The target is a secretion system C-terminal sorting domain-containing protein from Bacteroidota.

Target sequence: MVRISIFDLENDLLEQGLSSDHSDNSMLEIYPNPTSSSIRIKNLFSTFEQSAFILYDMTGRVVMKHQIPNGIFTFELDLGMLANGVYQLQIRTANTLQTRKIILEH

Starting minibinder sequence: GPLPPLEDYSEADLRRMIRSQAEWYRERRREAAARGESLARDIRLYQADDPRKERLYRRMYRLGTELYGDEYEEFYRRYLPPPRR

Every structure and binding effect described here is predicted by computation rather than measured.

## Round 1: L45E

The mutation L45E is predicted to be strongly deleterious. Leu45, on the binder's strand, lies against the target's Pro69 and Ile72, but with glutamate there, no reliable complex emerges. Burying a charge against these nonpolar side chains is probably too costly.

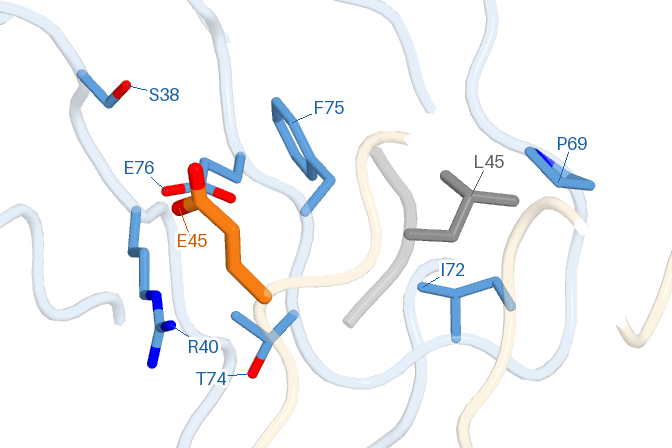
L45E overlaid on the earlier pose near target Pro69, Ile72 and Phe75, with the old side chain gray, the new one orange and target residues blue. Only one of the repeated predictions is pictured each time, with dashes for its possible hydrogen bonds; some don't hold up in repeat predictions, and the text doesn't count them.

## Round 2: W24N

With W24N, predicted affinity decreases sharply. Trp24, in the binder's first helix, covers target Gln67 and Pro69 and hydrogen-bonds to the Gln67 backbone. The variant has no dependable pose, likely because asparagine can match neither the indole's reach nor its broad surface.

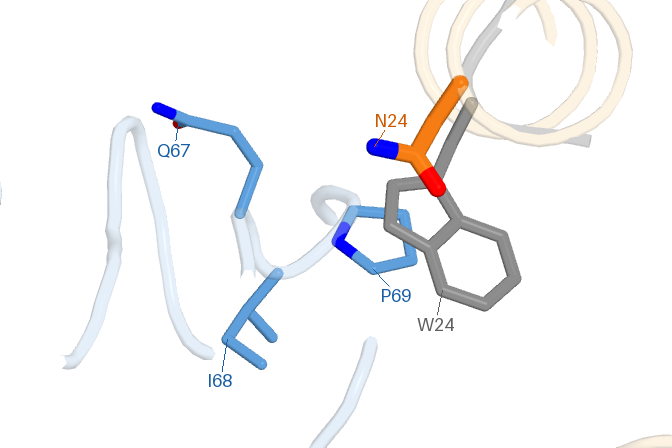
W24N overlaid on the earlier pose, beside target Gln67, Ile68 and Pro69.

## Round 3: R44K

R44K is predicted to be neutral and is not kept. Binder position 44 pairs with target Glu76 through the backbone, and lysine preserves both this bond and the positive charge. It also rests against Glu76, while elsewhere binder Ala48 meets target Phe73 and binder Arg28 loses its hydrogen bond to target His66.

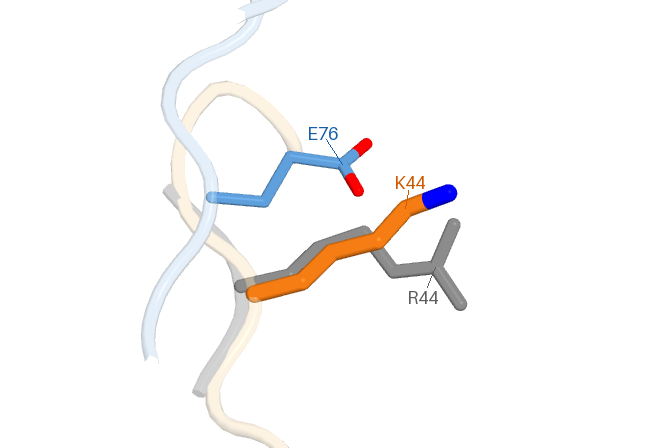
R44K beside target Glu76.

## Round 4: D42K and I43L

Combining D42K and I43L makes the modelled interaction much weaker. In the binder's loop, Asp42 touches target Met64, hydrogen-bonds to His66 and pairs with the Asp78 backbone. Ile43 follows on the strand, fitting against target His66, Phe75 and Leu77. The variant cannot be placed reliably, and either the charge reversal or the altered branching could be responsible.

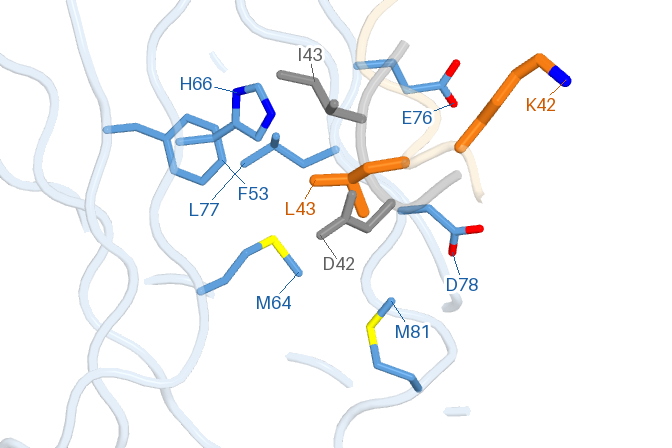
D42K and I43L near target Met64, His66, Leu77 and Asp78.

## Round 5: L6F and Y46P

The pair L6F and Y46P is computed to be highly unfavorable. Binder loop residue Leu6 touches target Phe73, while Tyr46 lies against target Arg40 and Thr74 and pairs with the Thr74 backbone. No convincing pose remains. Proline lacks an amide hydrogen and may disrupt the strand pairing, although its effect is not isolated.

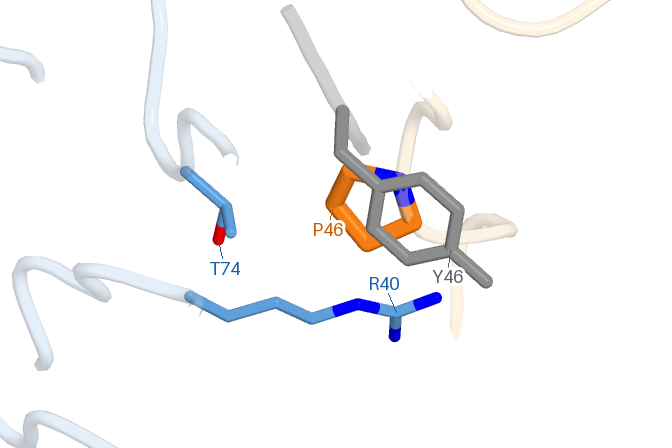
Y46P overlaid on the earlier pose, beside target Arg40 and Thr74.

## Round 6: R28S and M60H

Predicted affinity falls steeply with R28S and M60H. In the binder's helices, Arg28 hydrogen-bonds to target His66 and Met60 grazes Gly71; neither replacement holds a contact. The binder shifts, and its Lys53, Leu56 and Tyr57 leave target Phe73. Since the Arg28 bond disappears harmlessly in round 3, the displaced second helix may matter more.

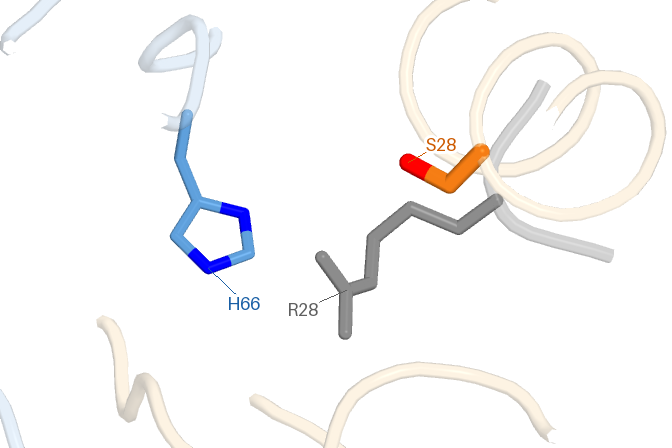
R28S and target His66.

## Round 7: P5W

P5W greatly weakens the modelled interaction. Pro5, in the binder's N-terminal loop, has no persistent target contact, yet tryptophan leaves the pose unresolved. Lost contacts do not explain this; the bulky ring may crowd its surroundings.

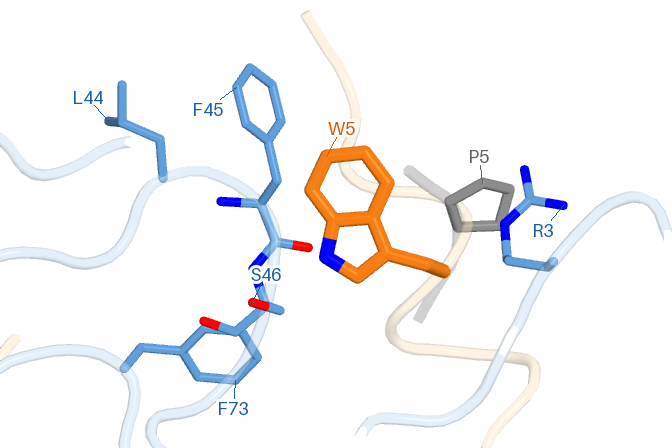
P5W overlaid on the earlier pose, near target Leu44, Phe45 and Phe73.

## Round 8: Q21P and R41K

Together, Q21P and R41K are predicted to be severely deleterious. Binder Gln21 sits against target Pro69 and hydrogen-bonds to the Asn70 backbone, whereas loop residue Arg41 only brushes target Asp78. No reliable complex forms. Proline within the first helix is the likelier cause, as it would remove the bond and could bend the helix.

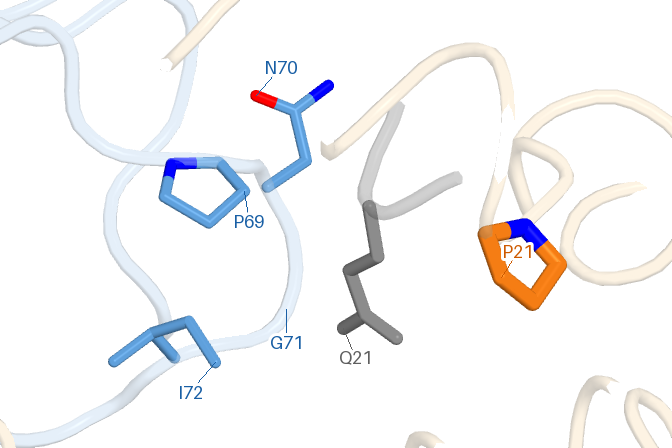
Q21P overlaid on the earlier pose, beside target Pro69, Asn70, Gly71 and Ile72.

## Round 9: P5S and Y9F

P5S and Y9F leave predicted affinity essentially unchanged and are not kept. Like proline, serine at binder position 5 makes no lasting contact. Tyr9, in the same loop, skims target Ser46 and Thr47, and phenylalanine skims only Thr47. Position 5 thus seems to accept a small replacement more readily than a bulky one.

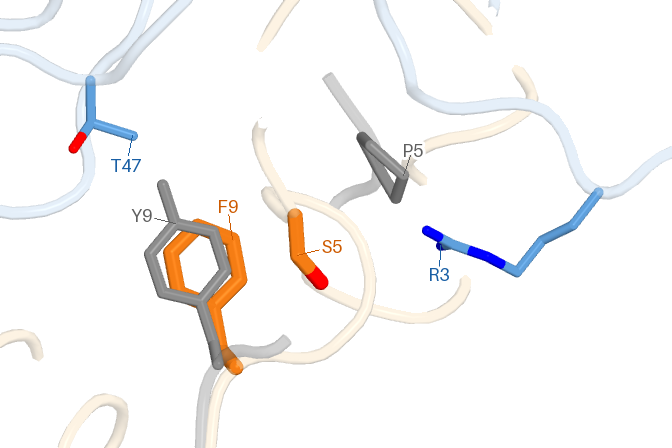
P5S and Y9F near target Arg3 and Thr47, with the old binder overlaid on the new pose.

## Round 10: D8S and Q21L

The modelled interaction gets weaker with D8S and Q21L. Binder loop position 8 has no stable contact before or after. Leu21 still meets target Pro69 but cannot hydrogen-bond to Asn70, and nearby binder residues Met17, Trp24 and Arg28 each lose a contact. Despite a new backbone bond between binder Tyr46 and target Phe73, the result suggests that glutamine's amide helps seat the helix.

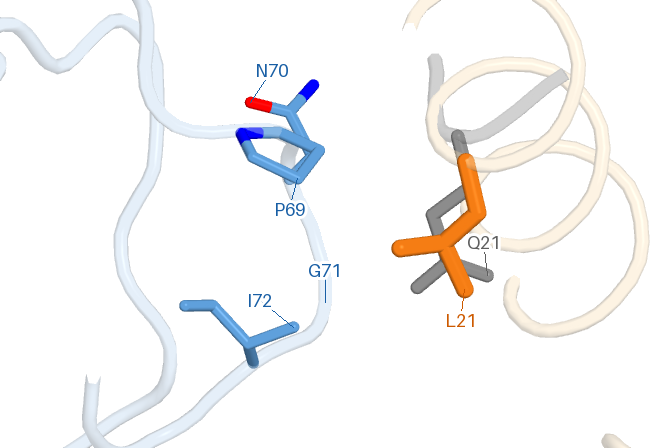
Q21L beside target Pro69, Asn70, Gly71 and Ile72.

## Round 11: D13Y

D13Y is computed to be unfavorable. Asp13, in the binder's first helix, has no lasting target contact, while tyrosine reaches target Glu49 and hydrogen-bonds to it. The added contact does not account for the decline, so the starting sequence remains the best design so far.

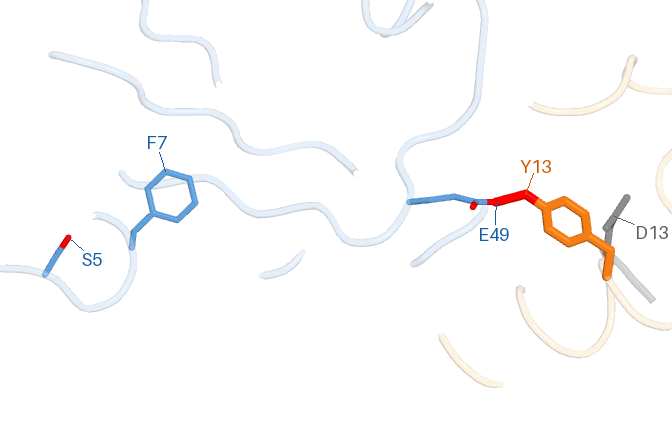
D13Y near target Ser5, Phe7 and Glu49.

## Round 12: L6H

For L6H, the predicted effect is neutral, and the mutation is dropped. Histidine gives up the contact of binder Leu6 with target Phe73, while binder Ala48 gains one with that ring. The leucine appears dispensable, which adds to the suspicion of Y46P in round 5.

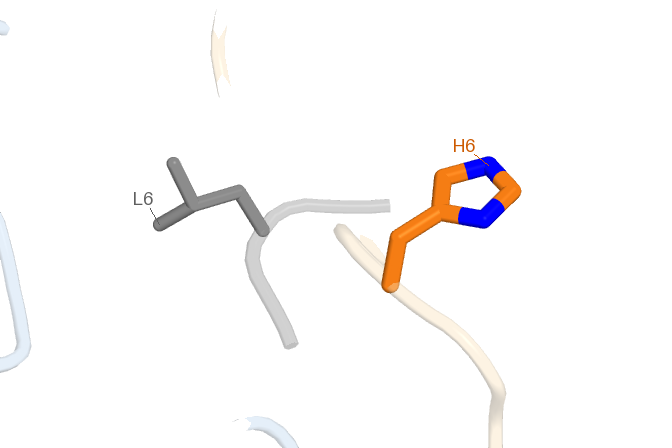
L6H with the old binder overlaid on the new pose and no target residue close enough to draw.

## Round 13: L45F

With L45F, predicted affinity increases. Phenylalanine on the binder's strand retains leucine's contacts with target Pro69 and Ile72 and extends to Phe75. Binder Tyr9 also settles against target Thr47 and hydrogen-bonds to its backbone. The larger ring probably fills the nonpolar patch that seems to reject glutamate in round 1. This variant becomes the best design so far.

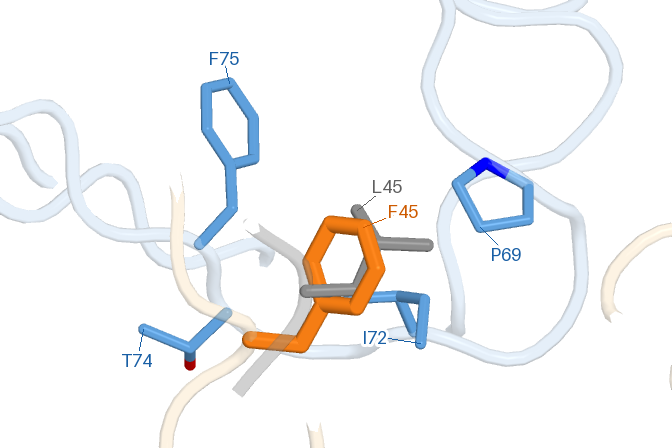
L45F among target Pro69, Ile72, Thr74 and Phe75.

## Round 14: P51A and P81L

Added to L45F, P51A and P81L are predicted to be beneficial, and both are carried forward. Neither binder position, 51 in the second helix or 81 in the C-terminal loop, contacts the target steadily before or after. Elsewhere, binder Phe45 gains target Ile68, Ala48 gains Phe73 and Asp42 gains Met64, while binder Tyr9 releases target Thr47 and Tyr46 loses a hydrogen bond to Arg40. The benefit is presumably indirect and cannot be assigned to either mutation alone.

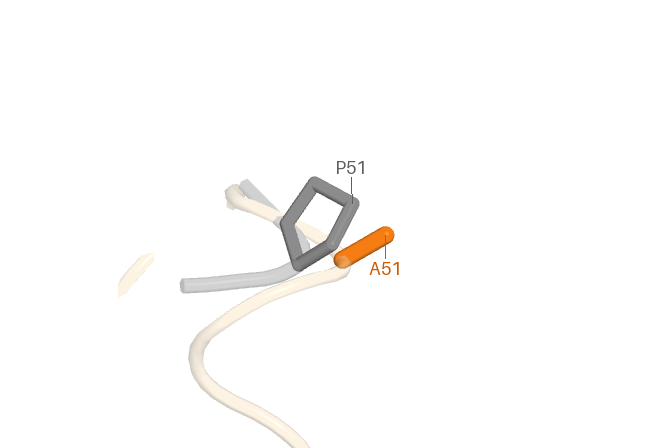
P51A, with no target residue close enough to draw.

## Round 15: L3P and P4R

Against the best design so far, L3P and P4R are computed to be neutral and are not adopted. Binder Pro4 rests on the target's Phe45 and Leu3 grazes it, but neither replacement stays in contact. This end of the N-terminal loop apparently contributes little.

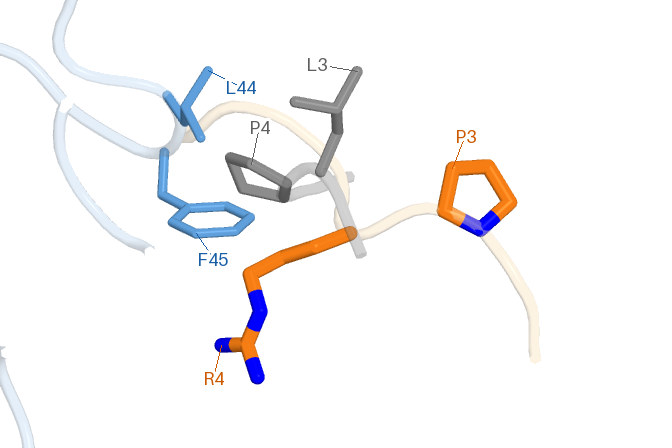
L3P and P4R near target Leu44 and Phe45.

## Round 16: D42S and K53E

D42S with K53E lowers predicted affinity, so neither is kept. Binder Ser42 preserves the hydrogen bonds to target His66 and Asp78 and the Met64 contact, but no longer packs against His66. Glu53, in the second helix, stays on target Phe73 and forms a salt bridge with target Lys42. Binder Leu6, Tyr46 and Tyr57 also gain contacts, yet binder Phe45 loses target Ile68 and Ala48 loses Phe73. The lost packing may outweigh the gains, though the two mutations are not separated.

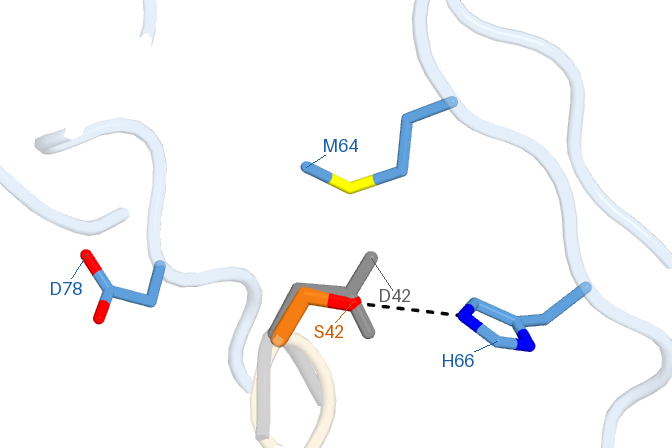
D42S beside target Met64, His66 and Asp78.

## The final design

The best design overall comes from round 14 and carries L45F, P51A and P81L. Its modelled interaction is much stronger than that of the starting design, and its interface is predicted with confidence.

Final sequence: GPLPPLEDYSEADLRRMIRSQAEWYRERRREAAARGESLARDIRFYQADDARKERLYRRMYRLGTELYGDEYEEFYRRYLLPPRR

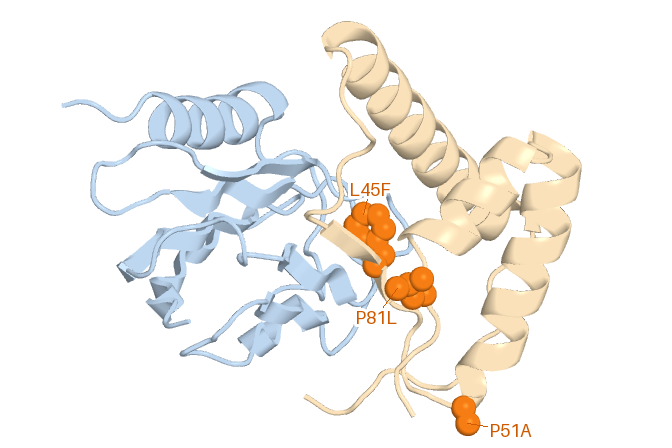
The final complex, with the target pale blue, the binder pale orange and side chains that differ from the start as orange spheres.

The predictions favor a binder whose residues 42 to 46 pair with the backbone of target Thr74, Glu76 and Asp78. Binder position 45 does best with a large hydrophobic side chain, phenylalanine, against target Ile68, Pro69, Ile72 and Phe75. Asp42 and Ile43 are best retained around target His66, as is Tyr46 against Arg40 and Thr74, while position 44 accepts arginine or lysine.

In the binder's first helix, the predictions favor the broad ring of Trp24 and the amide of Gln21, which flank target Pro69 and hydrogen-bond to the neighboring backbone. Binder Ala48, Lys53 and Tyr57 supply packing around target Phe73.

The models disfavor a negative charge at binder position 45, a small polar residue at 24, tryptophan at 5, tyrosine at 13 and, probably, proline in the contacting strand or helix. New polar contacts at the edge do not ensure higher predicted affinity; preserving the strand pairing and the nonpolar packing beside it appears to matter more.